# Reviewing nanobody replacements against a DivIVA domain-containing protein

One aspartate stood out on the target, a DivIVA domain-containing protein from Aeromicrobium. It projected from a helix into the CDR2 loop of the starting nanobody, where two threonines and an arginine met it.

Target sequence: MTAPRFPLVRFREGYDAGEVDAFLADVEPRVTGRADGSVAALIREARFTPVRLRQGYDMGAVDAHLDALHARAERGSPRA

Starting nanobody: QVQLQESGGGLVQAGGSLRLSCAASGHTSDVFLTGWFRQAPGKEREFVGAITLLRGTASYADSVKDRFTISRDNAKNTVYLEMNNLKPEDTAVYYCAAPDYDDYYSSPESGYKYWGQGTQVTVSS

That aspartate was the target's Asp63, numbered sequentially along the chain, as the nanobody's residues are too. Further along the helix, the target's Asp67 hydrogen-bonded to the CDR2 backbone, while its Arg72 and Arg75 met CDR3 and CDR1. All structures and binding outcomes here were computed, and none was measured.

## Arg55Ile and Tyr101Trp

With isoleucine in place of Arg55 and tryptophan in place of Tyr101, predicted binding was weaker than for the starting design, the initial running best. In CDR2, Arg55 had formed a salt bridge with the target's Asp63 and hydrogen bonds to the backbone of its Ile43 and Ala46. In CDR3, Tyr101 had rested against the target's Ala71, Arg72 and Arg75. Isoleucine cannot make arginine's polar bonds, but the variant had no reliable pose, and neither replacement could be singled out.

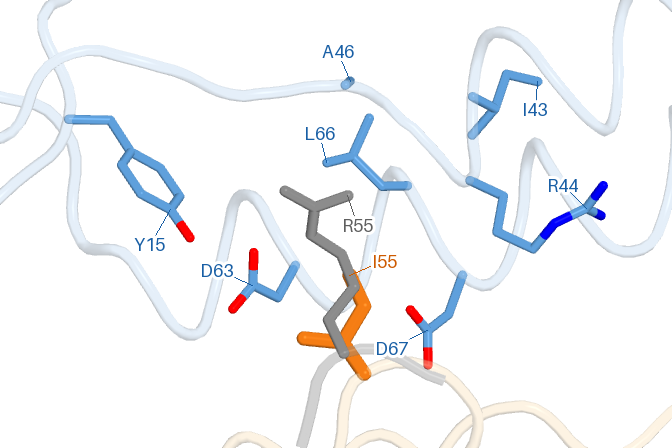
Isoleucine (orange) in place of Arg55 (gray), with target residues in blue, including Ile43, Ala46 and Asp63. Here and below, any dashes link polar atoms that lie close in one sampled model; the text follows the consensus of the predictions, so the two can differ.

## Thr57Ile

Should isoleucine be adopted in place of Thr57, the target would be expected to be held more weakly. This CDR2 threonine had lain against the target's Met59 and Gly60 and hydrogen-bonded to its Asp63. The new pose was uncertain, but losing a hydroxyl beside that carboxylate was a plausible cost.

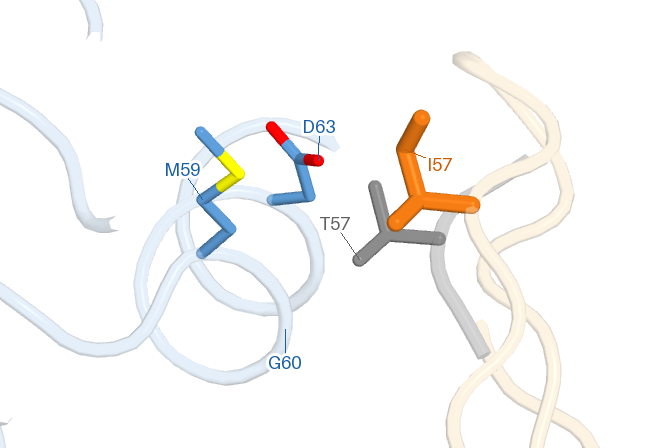
Isoleucine in place of Thr57, with the target's Met59, Gly60 and Asp63.

## Arg55Thr and Tyr101Ser

Predicted affinity with threonine in place of Arg55 and serine in place of Tyr101 stood below that of the running best. No dependable pose emerged. Both new side chains were polar but short, and probably lacked the reach of the arginine and the surface of the ring.

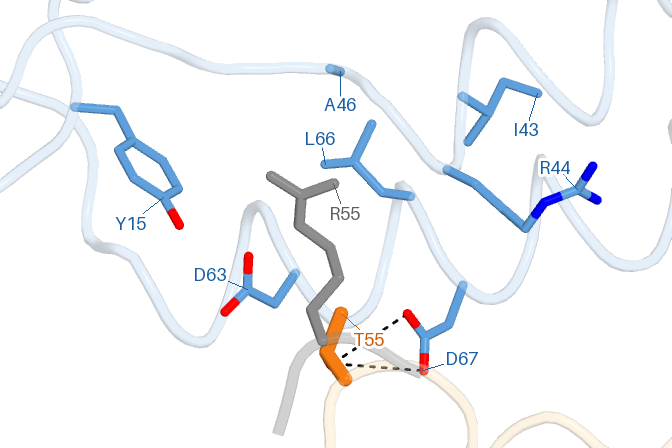
Threonine in place of Arg55, near the target's Ile43, Ala46 and Asp63.

## Phe32Leu

The binder was given leucine in place of Phe32, and what followed was a predicted impairment of binding. The CDR1 ring had covered the target's Asp67 and Ala68. Leucine may have covered that stretch of helix less well, though its placement remained in doubt.

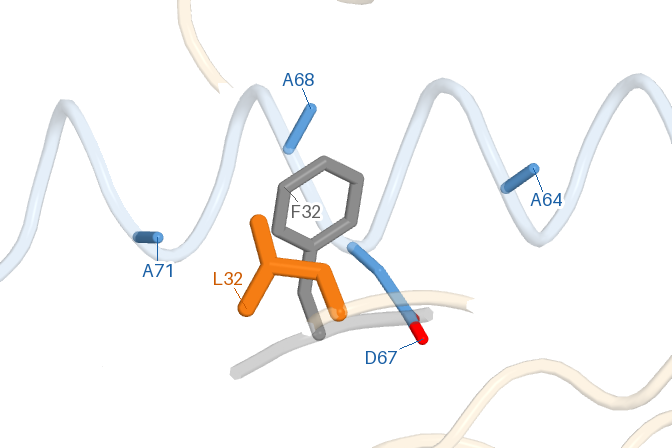
Leucine in place of Phe32, facing the target's Asp67 and Ala68.

## Leu53Gln and Tyr101Asp

With glutamine in place of Leu53 and aspartate in place of Tyr101, the binder was predicted to hold the target about as firmly. Position 53 in CDR2 kept its hydrogen bond to the target's Asp67, which used the binder's backbone. Asp101 gave up the ring's packing and its hydrogen bond to the target's Gly76 backbone, but formed a salt bridge with the target's Arg75, perhaps an even trade. Neither replacement was kept.

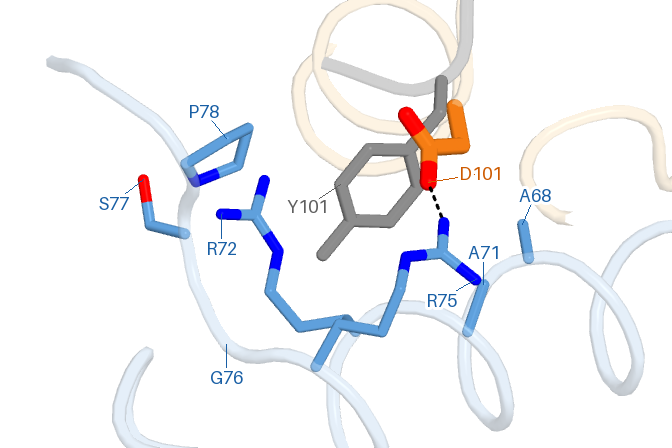
Aspartate in place of Tyr101, with the target's Ala71, Arg72, Arg75 and Gly76.

## Ser29Phe

Given phenylalanine in place of Ser29, the binder became a tighter predicted partner for the target. The CDR1 serine had made no lasting contact, whereas the ring settled against the target's Arg75. Aromatic faces suit arginine's flat, charged tip and long stem, which probably explained the gain, even as the binder's Arg55 lost touch with the target's Leu66. This variant became the running best.

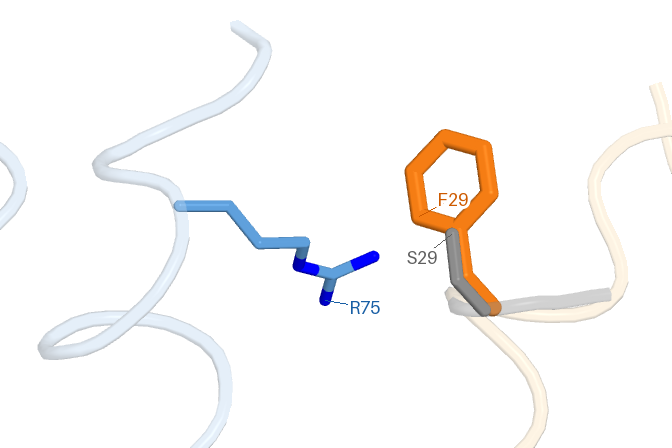
Phenylalanine in place of Ser29, beside the target's Arg75.

## Asp30Ile and Thr52Glu

Isoleucine in place of Asp30, with glutamate in place of Thr52, gave weaker predicted binding than the running best. In CDR1, Ile30 exchanged a salt bridge with the target's Arg75 for packing against its Ala71, Glu74 and Arg75. In CDR2, Thr52 had sat against the target's Asp63 and Ala64, and Glu52 brought a negative charge close to both Asp63 and Asp67. Repulsion was the likelier cause, although it was not isolated.

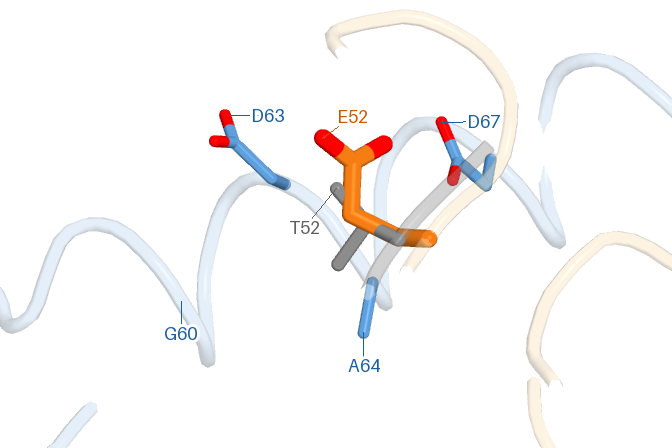
Glutamate in place of Thr52, near the target's Asp63 and Asp67.

## Arg55Tyr

Were tyrosine adopted in place of Arg55, the modelled hold on the target would weaken. Tyrosine preserved the hydrogen bonds to the target's Ile43 and Ala46 backbone, touched its Leu66 and removed a like-charge approach to its Arg47. However, the salt bridge to the target's Asp63 disappeared, and the binder's Thr57 lost contact with the target's Met59. A positive charge near Asp63 seemed to be worth more than the added packing.

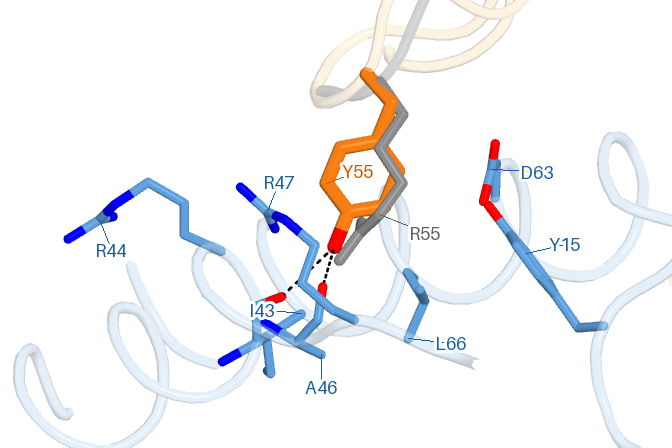
Tyrosine in place of Arg55, with the target's Ile43, Ala46, Arg47, Asp63 and Leu66.

## Asp30Asn

Computed affinity with asparagine in place of Asp30 stood roughly level with that of the running best. The neutral amide lost the salt bridge but still lay against the target's Arg75, suggesting that the charge pair had contributed little. Asp30 was retained.

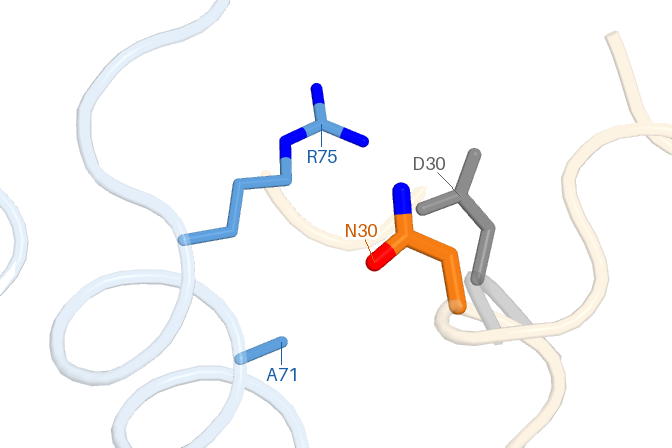
Asparagine in place of Asp30, with the target's Ala71 and Arg75.

## Leu53Phe and Tyr101Ser

The binder received phenylalanine in place of Leu53 and serine in place of Tyr101, and predicted binding was impaired. The backbone bond from position 53 to the target's Asp67 again survived. Ser101 hydrogen-bonded to the target's Arg75 but gave up packing on its Ala71 and Arg72, while the binder's Arg55 gained a bond to the target's Arg44 backbone. Serine offered neither a ring nor aspartate's charge, which may have mattered, but Phe53 could also have been responsible.

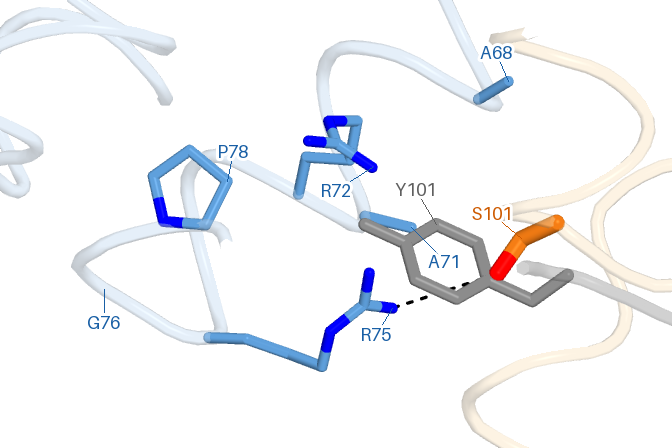
Serine in place of Tyr101, near the target's Ala71, Arg72 and Arg75.

## Phe29Ser and Phe32Tyr

With serine in place of Phe29 and tyrosine in place of Phe32, the binder was predicted to hold the target far less firmly. Ser29 touched and hydrogen-bonded to the target's Arg75, and Tyr32 added the target's Ala64 to the old ring's contacts. Undoing the earlier phenylalanine gain probably contributed, but the contacts did not explain so large a fall.

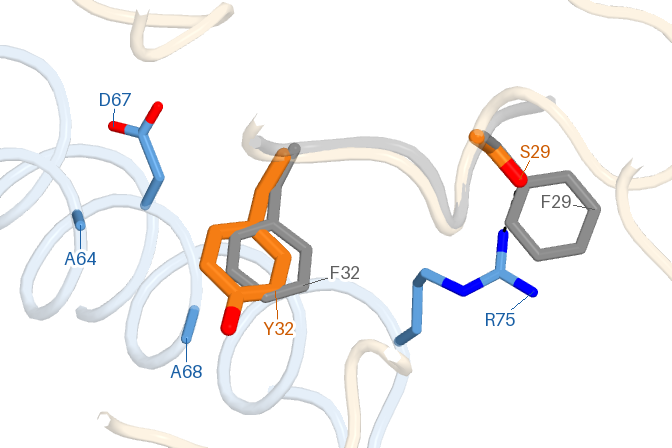
Serine in place of Phe29 and tyrosine in place of Phe32, with the target's Ala64, Asp67, Ala68 and Arg75.

## Phe32Trp and Leu33Asn

Tryptophan in place of Phe32 and asparagine in place of Leu33 made the binder a looser predicted partner. The larger ring stayed on the target's Asp67 but shifted from its Ala68 to Ala71. Leu33, also in CDR1, had rested on the target's Ala64, which Asn33 only grazed. Poorer cover of these small nonpolar side chains could have come from either replacement.

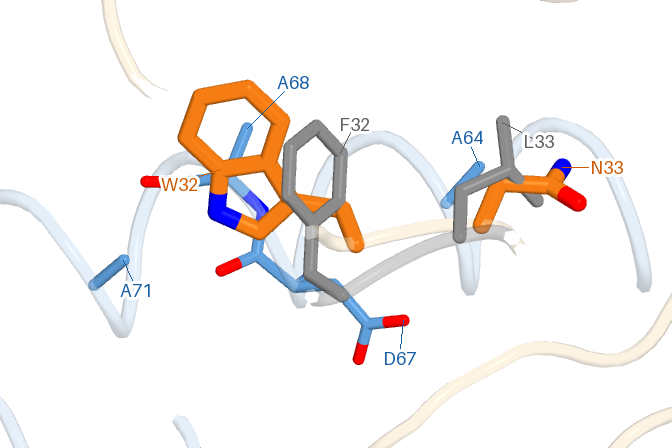
Tryptophan in place of Phe32 and asparagine in place of Leu33, with the target's Ala64, Asp67, Ala68 and Ala71.

## Phe29Arg

Against the running best, arginine in place of Phe29 was weaker in predicted binding. The ring's contact with the target's Arg75 vanished, and the arginine found no stable partner. Like charges probably kept the two apart, so a long side chain was no substitute for the ring.

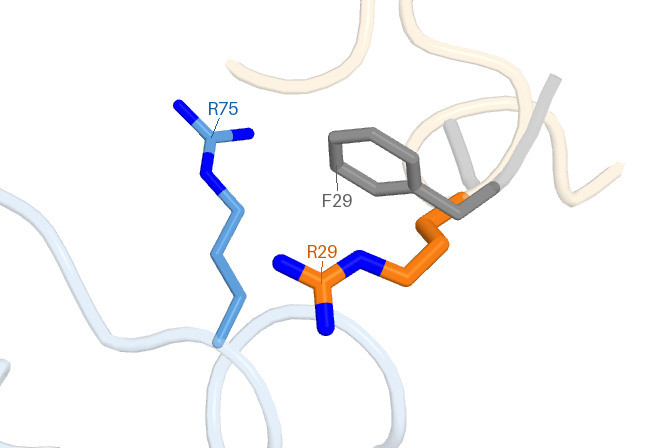
Arginine in place of Phe29, with the target's Arg75.

## Thr52Val and Leu53Pro

Should valine be adopted in place of Thr52 and proline in place of Leu53, the target would be expected to be held far more weakly. The variant could not be placed with confidence. Proline lacks the backbone NH needed to donate a hydrogen bond to the target's Asp67, and valine removed a hydroxyl near its Asp63. Either could have unsettled CDR2.

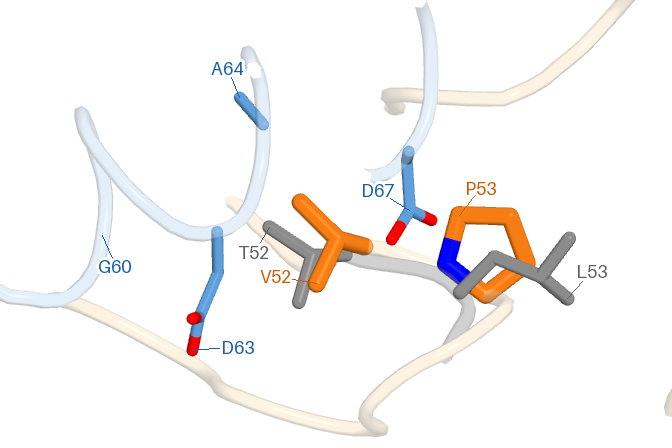
Valine in place of Thr52 and proline in place of Leu53, near the target's Asp63, Ala64 and Asp67.

## Leu54Gly and Thr57Tyr

Predicted affinity with glycine in place of Leu54 and tyrosine in place of Thr57 stood far below that of the running best. In CDR2, Leu54 had nestled against the target's Arg44, Asp67 and His70, with a backbone bond to Asp67. Glycine removed that side chain, while tyrosine may have been too bulky for threonine's seat beside the target's Asp63. With no trustworthy pose, both explanations remained tentative.

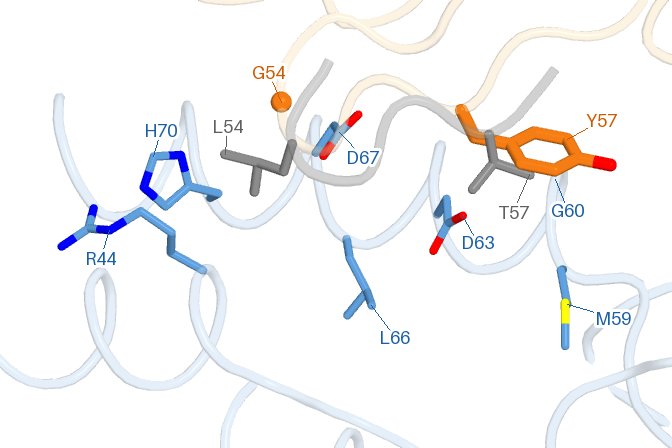
Glycine in place of Leu54 and tyrosine in place of Thr57, with the target's Arg44, Met59, Asp63, Asp67 and His70.

## Ser106Ile and Glu109Tyr

The binder was changed to carry isoleucine in place of Ser106 and tyrosine in place of Glu109, and a large predicted enhancement followed. Neither original CDR3 residue had engaged the target consistently. Ile106 now covered the target's Ala64 and Ala68, a natural surface for a nonpolar side chain. Tyr109 lay against and hydrogen-bonded to the target's Asp58, which glutamate would tend to repel.

The surroundings adjusted too. The binder's Pro108 met the target's Gly60 and Ala61, and its Asp103 gained a backbone hydrogen bond with the target's Arg72. The binder's Asp30 lost its salt bridge, and its Tyr104 and Tyr105 lost some packing. The gain could not be divided between the replacements, and both entered the running best.

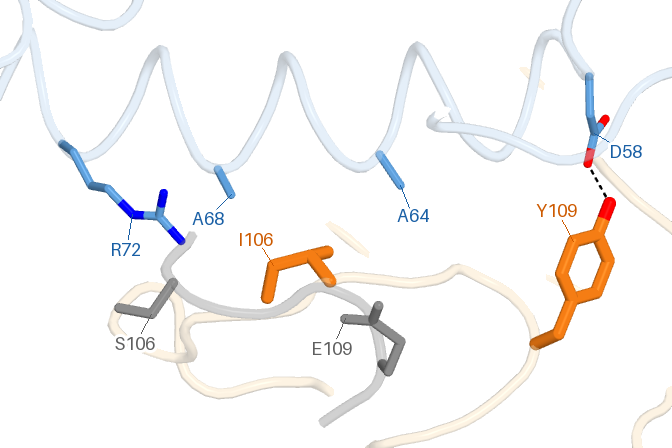
Isoleucine in place of Ser106 and tyrosine in place of Glu109, with the old binder laid onto the new pose beside the target's Asp58, Ala64, Ala68 and Arg72.

## Arg55Asp and Ile106Tyr

With aspartate in place of Arg55 and tyrosine in place of Ile106, the binder was predicted to hold the target far less firmly. No reliable pose was found. In the running best, Arg55 no longer formed its salt bridge, but still touched the target's Asp63 and bonded to its Ala46 backbone. Aspartate there may have been repelled by Asp63, and Tyr106 may have crowded the target's Ala64 and Ala68.

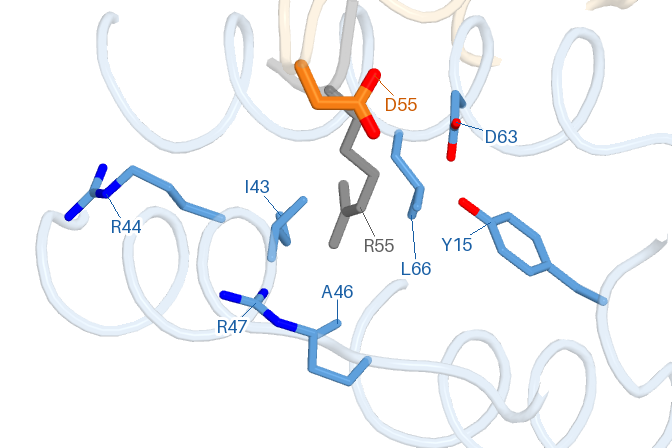
Aspartate in place of Arg55, laid onto the earlier design's pose near the target's Ala46, Arg47 and Asp63.

## The resulting design

The best design overall carried phenylalanine in place of Ser29, isoleucine in place of Ser106 and tyrosine in place of Glu109. Its interface was modelled with confidence, and its predicted binding was far stronger than at the start.

Final sequence: QVQLQESGGGLVQAGGSLRLSCAASGHTFDVFLTGWFRQAPGKEREFVGAITLLRGTASYADSVKDRFTISRDNAKNTVYLEMNNLKPEDTAVYYCAAPDYDDYYISPYSGYKYWGQGTQVTVSS

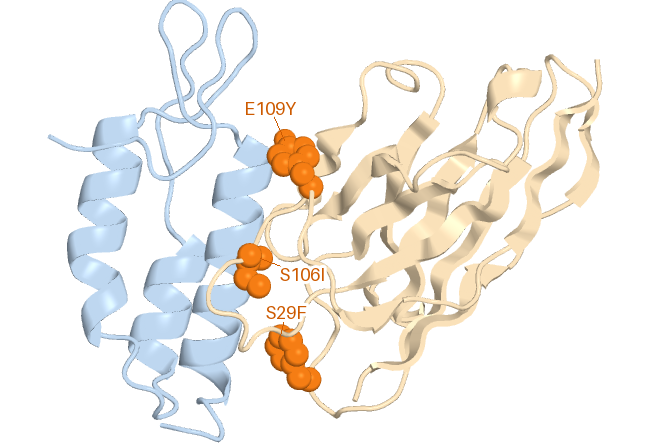
The final complex, with the target pale blue, the binder pale orange and side chains that differ from the start as orange spheres.

## What this target wants from a binder

The predictions favored preserving CDR2 around the target's Asp63 and Asp67. That meant threonines at binder positions 52 and 57, arginine at 55, leucine at 54, and backbone hydrogen bonds from 53 and 54. The evidence was most direct for Arg55 and Thr57, each replaced on its own.

They also favored nonpolar cover for the target's Ala64 and Ala68, supplied by the binder's Phe32, Leu33 and Ile106. At the ends of the site, they favored an aromatic ring at binder position 29 against the target's Arg75 and, alongside Ile106, a hydrogen-bonding tyrosine at 109 against its Asp58. The binder's Tyr101 covered the target's Ala71 and Arg72, although aspartate was tolerated there together with Gln53. The charge at binder position 30 appeared dispensable. Both improvements came from positions that had previously made no lasting contact.

The predictions disfavored arginine at binder position 29 and leucine at 32. On the less certain evidence of paired replacements, they also argued against acidic side chains at 52 or 55, proline at 53, glycine at 54, and bulky rings at 57 or 106.